# Side-chain replacements in a minibinder against glutamyl-tRNA amidotransferase

The target was a bacterial glutamyl-tRNA amidotransferase, possibly a single domain of it. Its site was largely helical and rich in charged side chains, with aromatic and aliphatic residues among them.

Target sequence: MKSEIQAALKEALKSRDKIKLETLRGLLTAMQYEEIEKKVDQLPKEACLAIIQREIKKRNEEIDFANQAKRSDLIDKLKAEIAALDAFLPPQLASEQLTELLNGYKAKNPGMNMGVAMKTLKDSYPGQYDAKLASELAKKIFA

Starting binder, 74 residues: GDEERRALRELKATFRRYKRLLSPRERDLAEDAIKLGGAEVIRRLARYIERRVEEDRRQNRRARRTFRRYFRRQ

Predicted structure:
């Protein structure tokens, strides 16, 4: 994962894409901090995907504030940053797809509970969904 | 109104508490929120900043502590 990001950073430098360059440098820095905290040389792919998702979520929240302030310049910059990060994520599951999966787990296994459902989702679709959204949906489905 | 004044006090307190840890973008958003004056916007921004700074503080302190131990051995 890190090598893909470093290659994209090199391409952003060649194309003089300042927003992409700064965004990917920030991403590598965030990964380095996590490597130090976990005392590992390289993060597993799942941890890298989680960091990327977190960075996108922060920017989506900032878009909400920028939109209320009518800061179109900042919105455009944030969207470009999100696009640069999103390039490293697998296809993301929408709320409807998560609901269908969770209902399917419940229907196929009468002994299914929220904990097992969340583990199944994590094993099957690593880095492909918002963990908080999935947890909220599972709480409603397995109530 | 009273809600807006209370929300502004909360944002200012959050801003003072975490000022050196805020990014330039977060400072810009805080200034925009103050100009807008809406109590709900200001409260949401204050809570966002507190959550983000507390998350980064925990990670950054652990990383800095490990990092400092490593470099002291060097």
């Amino acid at each position: 994962m890190k090598s893909e990001i470093q290659a994209a950073l090199k391409e952003a430098l060649k194309s003089r894409d300042k927003i992409k360059l700064e965004t990917l440098r920030g991403l590598l820095t965030a990964m380095q901090y996590e490597e130090i905290e976990k005392k590992v040389d390289q993060l597993p792919k799942e941890a890298c995907l989680a960091i990327i998702q977190r960075e996108i979520k922060k920017r989506n929240e900032e878009i909400d504030f920028a939109n209320q302030a009518k800061r179109s310049d900042l919105i455009d910059k944030l969207k470009a940053e999100i696009a640069a990060l999103d390039a490293f994520l697998p296809p993301q599951l929408a709320s409807e797809q998560l609901t269908e999966l969770l209902n399917g787990y419940k229907a196929k296994n009468p002994g299914m509970n929220m904990g097992v459902a969340m583990k199944t989702l994590k094993d099957s679709y690593p880095g492909q969904y918002d963990a908080k959204l999935a947890s909220e949906l599972a709480k409603k489905i397995f109530a | 109104g009273d809600e807006e004044r209370r929300a502004l006090r909360e944002l200012k307190a959050t801003f003072r508490r975490y000022k050196r840890l805020l990014s330039p973008r977060e400072r810009d958003l805080a200034e925009d929120a103050i100009k807008l004056g809406g109590a709900e916007v200001i409260r949401r921004l204050a809570r966002y900043i507190e959550r983000r700074v507390e998350e980064d503080r925990r990670q950054n302190r652990r990383a800095r502590r490990t990092f400092r131990r490593y470099f002291r051995r060097q």

The binder's second and third helices lay across the target's Glu62 and Phe65, reaching Arg71 in one direction and Tyr33 in another. All structures and binding effects described here were computed, not measured. Each mutant carried the binder replacements named in its heading and was compared with the current lead, initially the starting design.

## Aspartate 32 to glutamate and glutamine 59 to isoleucine

This mutant was predicted to leave binding essentially unchanged, and was not kept. The binder's longer Glu32 preserved the salt bridge to target Arg71 and the contact with Ala69. Ile59 traded a hydrogen bond to target Glu34 for packing against Tyr33, while binder Thr66 lost contact with target Ile36.

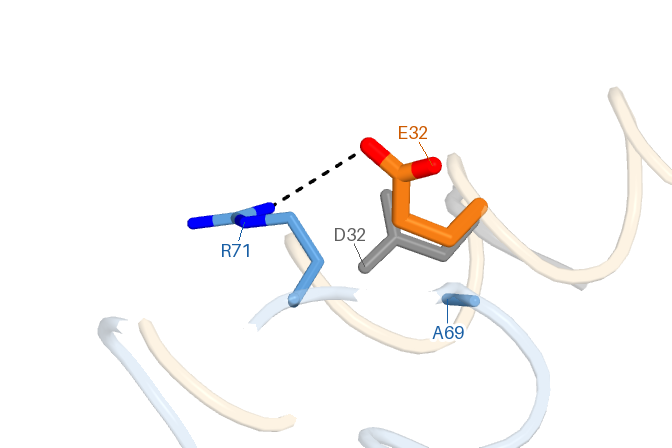
Aspartate 32 to glutamate beside target Ala69 and Arg71, with the old side chain gray, the new one orange and target residues blue. In every panel, a dashed line is a polar contact in that particular model; the text follows the consensus of the predictions, so the two can differ.

## Leucine 29 to tryptophan and aspartate 32 to phenylalanine

These replacements were predicted to diminish binding sharply and were discarded. No reliable complex emerged. The binder's Leu29 had rested against target Glu62 and Phe65, and its Asp32 had paired with Arg71. Crowding by tryptophan or loss of that charge pair could have been responsible.

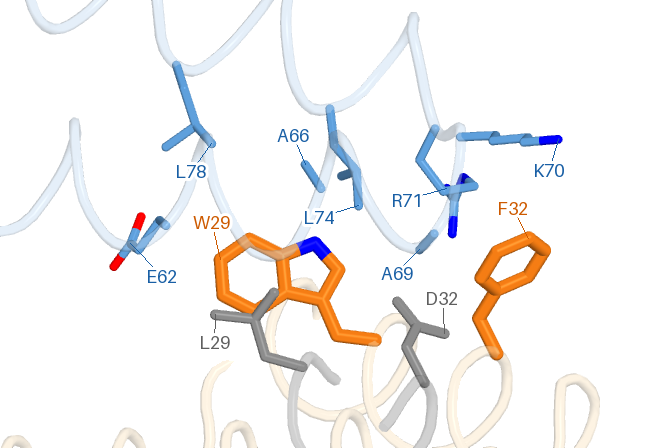
Leucine 29 to tryptophan and aspartate 32 to phenylalanine, near target Glu62, Ala69, Arg71 and Leu74.

## Arginine 25 to asparagine and alanine 63 to glycine

The pair was predicted to diminish binding and was dropped. Its placement on the target was uncertain. The binder's Arg25 had bridged target Glu62 and Glu81, which a short, neutral asparagine probably could not do. Glycine also removed the methyl group that touched target Tyr33 and may have loosened the helix.

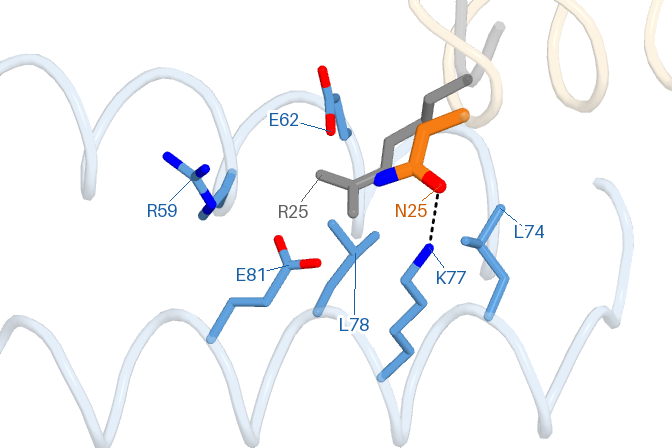
Arginine 25 to asparagine, with target Glu62, Leu74, Leu78 and Glu81.

## Leucine 45 to valine and tyrosine 48 to phenylalanine

Predicted binding was greatly diminished, so the current lead stood. Both original binder residues had packed against target Phe65, and Tyr48 had also hydrogen-bonded to Glu62. The mutant could not be placed reliably, perhaps because it lost that hydroxyl along with some nonpolar bulk.

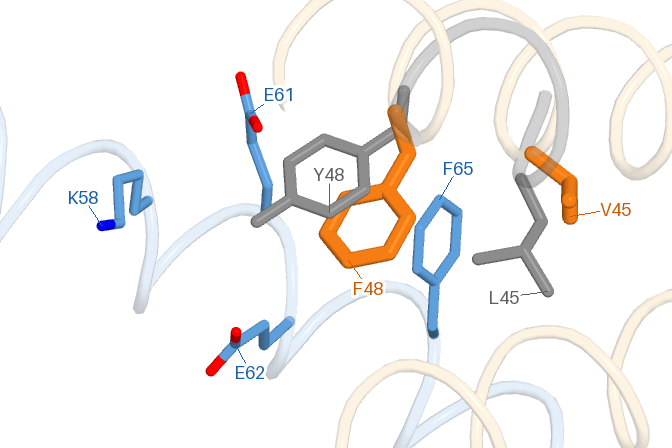
Leucine 45 to valine and tyrosine 48 to phenylalanine, facing target Glu61, Glu62 and Phe65.

## Aspartate 28 to glutamate and aspartate 56 to tyrosine

Little change in binding was predicted, and neither replacement was retained. The binder's Glu28 reproduced the aspartate's salt bridge to target Arg71, while position 56 made no lasting contact with either side chain. Binder Ala63 no longer touched target Tyr33.

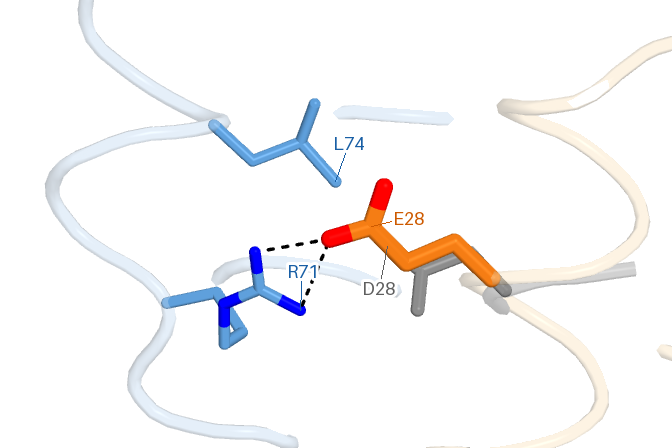
Aspartate 28 to glutamate, near target Arg71 and Leu74.

## Valine 41 to asparagine and aspartate 56 to alanine

This mutant was predicted to boost binding and became the current lead. The contacts did not explain the gain. Binder position 41 only grazed target Phe65 and Gln68 before and after, position 56 stayed out of contact, and Ala63 lost its packing against target Tyr33. Alanine may have stabilized the third helix, but its effect was not isolated.

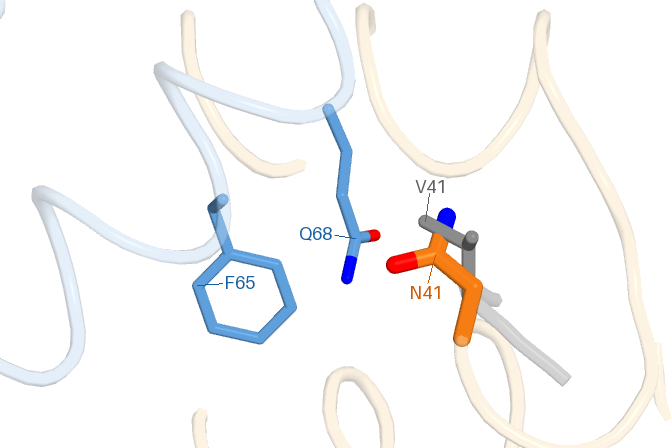
Valine 41 to asparagine, beside target Phe65 and Gln68.

## Leucine 29 to histidine, leucine 45 to valine and tyrosine 48 to phenylalanine

Together, these replacements were predicted to boost binding, and all were carried forward. The binder's His29 gave up leucine's contacts with target Ala66 and Leu74, but still packed against Glu62 and Phe65 and added a hydrogen bond to Glu62. Val45 stayed on target Phe65. Phe48 lost tyrosine's hydrogen bond but kept its packing and also reached target Lys58. Binder Glu26 no longer sat near the like-charged target Glu62.

The same replacements at 45 and 48 had fared poorly before. Histidine plausibly took over as the partner for target Glu62, although the intervening changes at binder positions 41 and 56 could also have mattered.

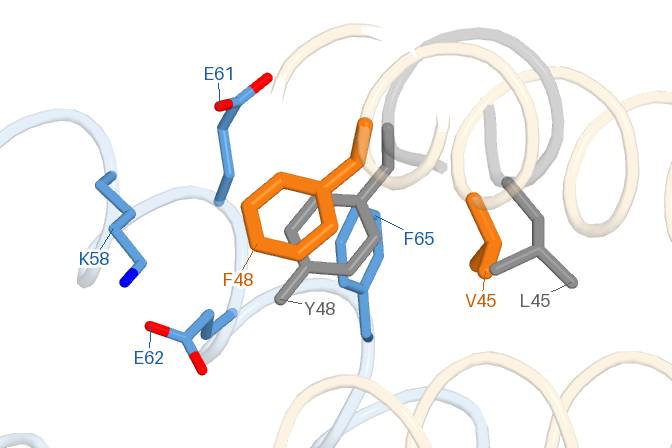
Leucine 45 to valine and tyrosine 48 to phenylalanine, with target Lys58, Glu61, Glu62 and Phe65.

## Aspartate 2 to glutamate and lysine 35 to arginine

These conservative replacements had no clear effect on predicted binding and were set aside. Binder position 2, in the first helix, remained out of contact. Arg35, unlike the lysine, approached target Arg71, but the like charges carried no evident cost.

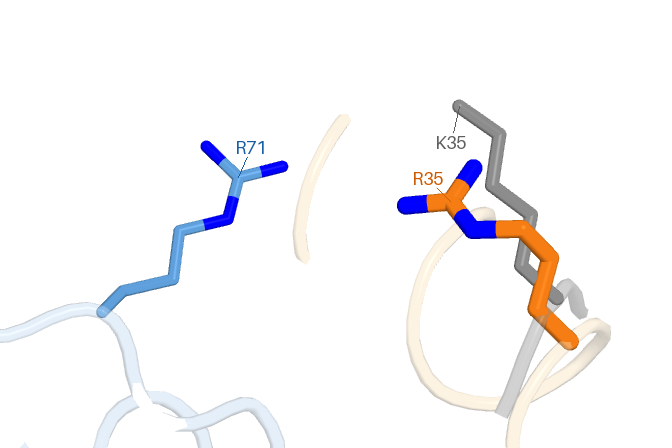
Lysine 35 to arginine, near target Arg71.

## Arginine 25 to lysine and arginine 62 to isoleucine

A steep drop in binding was predicted, and the mutant was not kept. It lacked a dependable binding mode. Lysine retained the charge at binder position 25, but may have been unable to span target Glu62 and Glu81 as arginine's broad guanidinium group had. Ile62 could not form the former salt bridge to target Glu37, so this mutant alone could not separate the two effects.

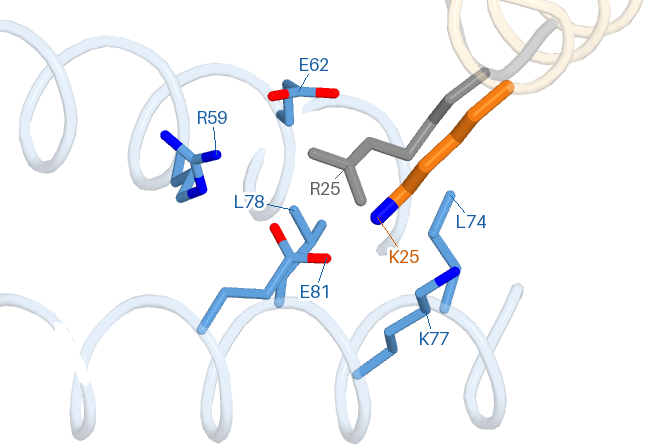
Arginine 25 to lysine, overlaid on the current lead's pose, with target Glu62, Leu74 and Glu81.

## Histidine 29 to phenylalanine, phenylalanine 48 to glutamate and arginine 62 to lysine

This combination was predicted to diminish binding severely and was abandoned. No convincing complex was obtained. The binder's Phe29 could not hydrogen-bond to target Glu62, and Glu48 put a negative charge where a ring had lain against target Glu61 and Glu62. Either seemed a likelier cause than Lys62, which retained a charge suited to target Glu37.

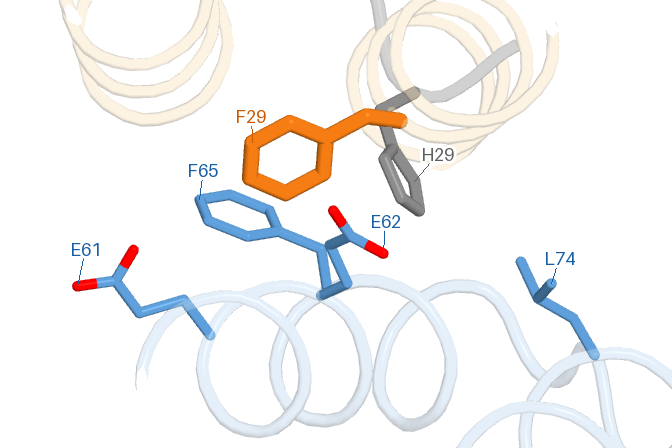
Histidine 29 to phenylalanine, with target Glu61, Glu62, Phe65 and Leu74.

## Leucine 36 to histidine, valine 45 to methionine and glutamine 59 to isoleucine

Predicted binding held steady, and the current lead was retained. At binder position 36, contact shifted from target Gln68 to Ala69. Met45 packed against target Phe65 and Ile59 against Tyr33, as their predecessors had in the current lead. A new salt bridge between binder Glu55 and target Arg54 brought no net benefit.

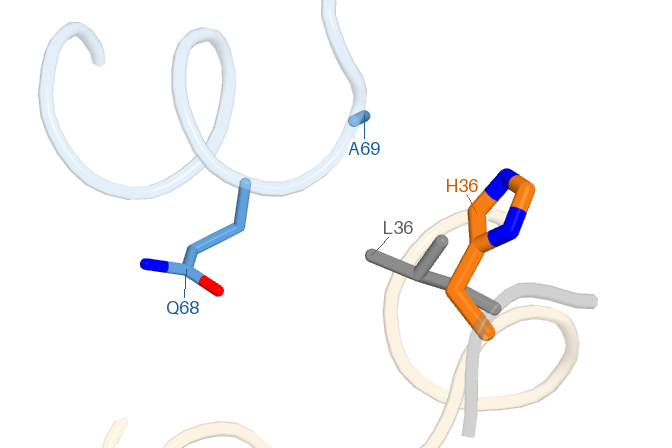
Leucine 36 to histidine, beside target Gln68 and Ala69.

## Aspartate 32 to tyrosine, arginine 44 to lysine and arginine 51 to lysine

The mutant was predicted to diminish binding markedly and went no further. Its position on the target was unresolved. As with phenylalanine earlier, a ring at binder position 32 removed the charge that had paired with target Arg71. The lysines may also have disturbed Arg44's packing against target Phe65 or Arg51's salt bridge to target Glu61.

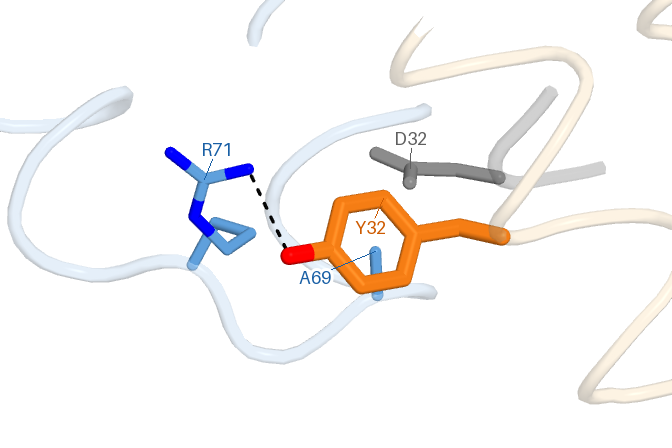
Aspartate 32 to tyrosine, near target Ala69 and Arg71.

## Phenylalanine 48 to valine, glutamine 59 to valine and threonine 66 to phenylalanine

Binding was predicted to fall substantially, and these replacements were dropped. The model gave no trustworthy arrangement. Valine was probably too small to cover target Lys58, Glu61, Glu62 and Phe65 as the binder's Phe48 had. Val59 and Phe66, at positions that had touched target Tyr33 and grazed Ile36 respectively, could also have contributed.

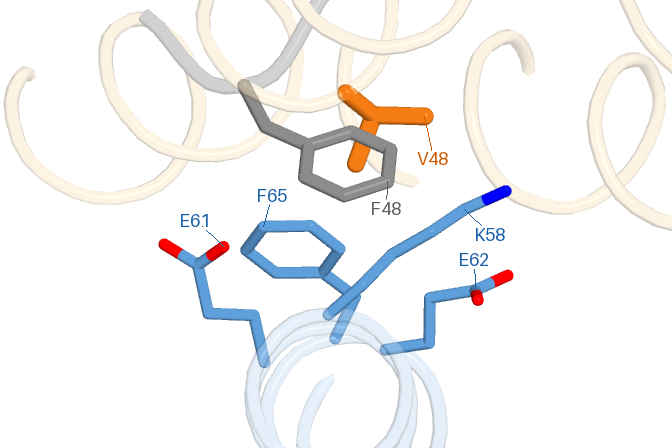
Phenylalanine 48 to valine, overlaid on the current lead's pose, with target Lys58, Glu61, Glu62 and Phe65.

## Glutamate 26 to leucine, aspartate 28 to glutamate and arginine 62 to glutamate

The predicted effect on binding was neutral, and the current lead stayed. The binder lost its salt bridges from position 26 to target Lys58 and from position 62 to target Glu37, although Glu62 still packed there. In possible compensation, binder Glu28 and Glu55 paired with target Arg71 and Lys58, respectively, while binder Asp32 and Thr66 gained packing against target Arg71 and Ile36.

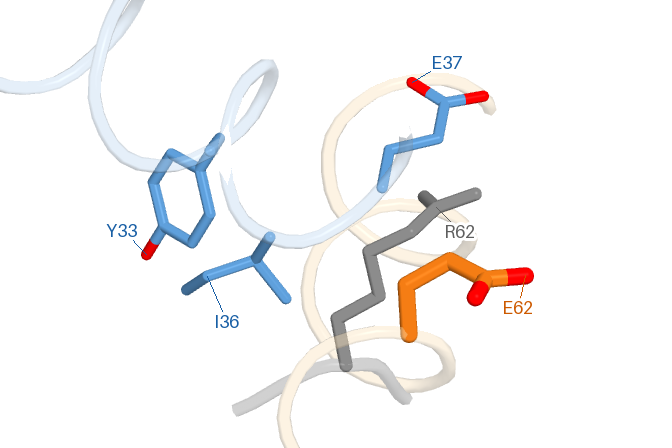
Arginine 62 to glutamate, with target Tyr33, Ile36 and Glu37.

## Leucine 36 to methionine and arginine 44 to lysine

This pair was predicted neither to boost nor to diminish binding appreciably, and was not adopted. The binder's Met36 only brushed target Gln68 and Ala69. Lys44 exchanged arginine's packing against target Phe65 for a salt bridge to Asp64, suggesting that it had not been the main liability in the earlier mutant with Tyr32 and Lys51.

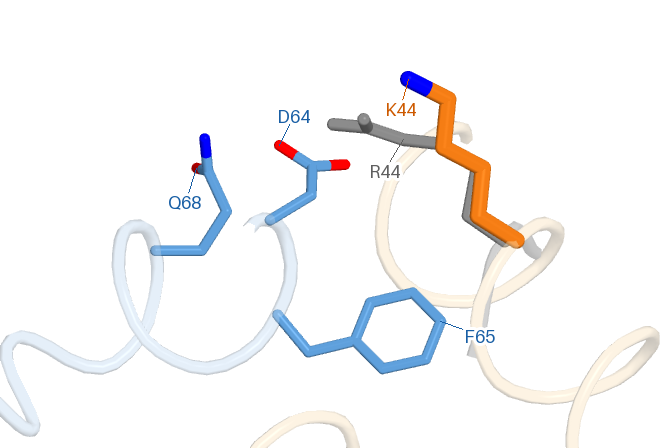
Arginine 44 to lysine, near target Asp64, Phe65 and Gln68.

## Glutamate 26 to lysine and leucine 36 to isoleucine

These replacements were predicted to diminish binding strongly and were discarded. The complex could not be modelled with confidence. Losing the binder's Glu26 salt bridge had been tolerated in the mutant with leucine there, but lysine may have actively repelled target Lys58. The binder's branched Ile36 might also have fitted poorly beside target Gln68.

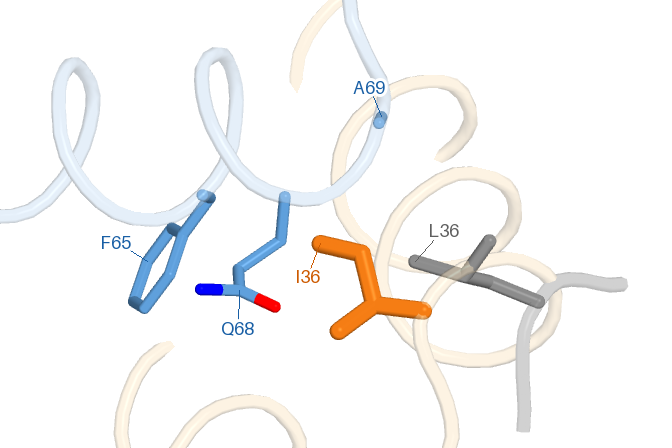
Leucine 36 to isoleucine, overlaid on the current lead's pose, with target Phe65, Gln68 and Ala69.

## Valine 45 to tryptophan and arginine 51 to histidine

Predicted binding was heavily diminished, with no credible complex, and the current lead remained. Leucine, valine and methionine at binder position 45 had each packed against target Phe65, where tryptophan may have been too bulky. His51, shorter and mostly uncharged, was also unlikely to preserve the salt bridge to target Glu61.

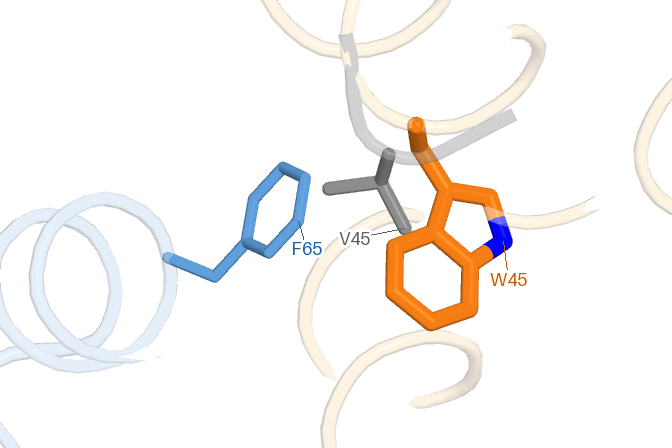
Valine 45 to tryptophan, beside target Phe65.

## Asparagine 41 to phenylalanine and arginine 62 to isoleucine

This mutant was predicted to boost binding and became the current lead. Where asparagine had only skimmed target Gln68, the binder's Phe41 packed against both Gln68 and Phe65, while its Leu36 lost contact with Gln68. Ile62 surrendered a salt bridge but packed against target Tyr33, Ile36 and Glu37. Binder Arg58 now paired with target Glu34 and Glu37, despite lying near Arg54.

Added nonpolar contact plausibly explained the gain, though neither replacement was tested alone. The accommodation of Ile62 here pointed to Lys25 as the likelier problem in their earlier pairing.

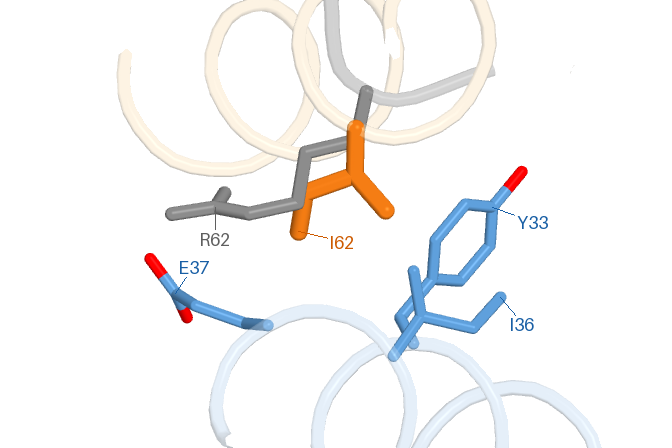
Arginine 62 to isoleucine, with target Tyr33, Ile36 and Glu37.

## The final design

That mutant was the best overall, with a confidently modelled interface and far better predicted binding than the starting design. It carried the new binder residues His29, Phe41, Val45, Phe48, Ala56 and Ile62.

Final sequence: GDEERRALRELKATFRRYKRLLSPRERDHAEDAIKLGGAEFIRRVARFIERRVEEARRQNRIARRTFRRYFRRQ

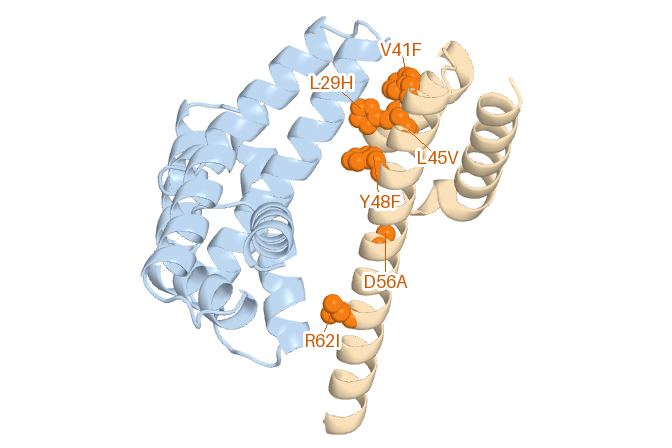
The final complex, with the target pale blue, the binder pale orange and side chains that differ from the start as orange spheres.

## What the target favored

The predictions favored nonpolar cover for target Phe65, supplied by aromatic rings at binder positions 41 and 48 and a moderately sized side chain at 45. Target Glu62 appeared to need a hydrogen-bond donor, first binder Tyr48 and later His29. Binder Ile62 suited the second patch, at target Tyr33 and Ile36, with binder Arg58 serving the nearby glutamates.

Around this core, the favored designs kept arginine at binder position 25 for target Glu62 and Glu81, arginine at 51 for target Glu61, and an acidic residue at 32 for target Arg71.

Because replacements were always combined, the features to avoid remained inferences. On the binder, the predictions argued against replacing Arg25 or Arg51, even with lysine, and against tryptophan or phenylalanine at 29, aromatic rings at 32, tryptophan at 45, a small or acidic residue at 48, and lysine at 26 together with isoleucine at 36.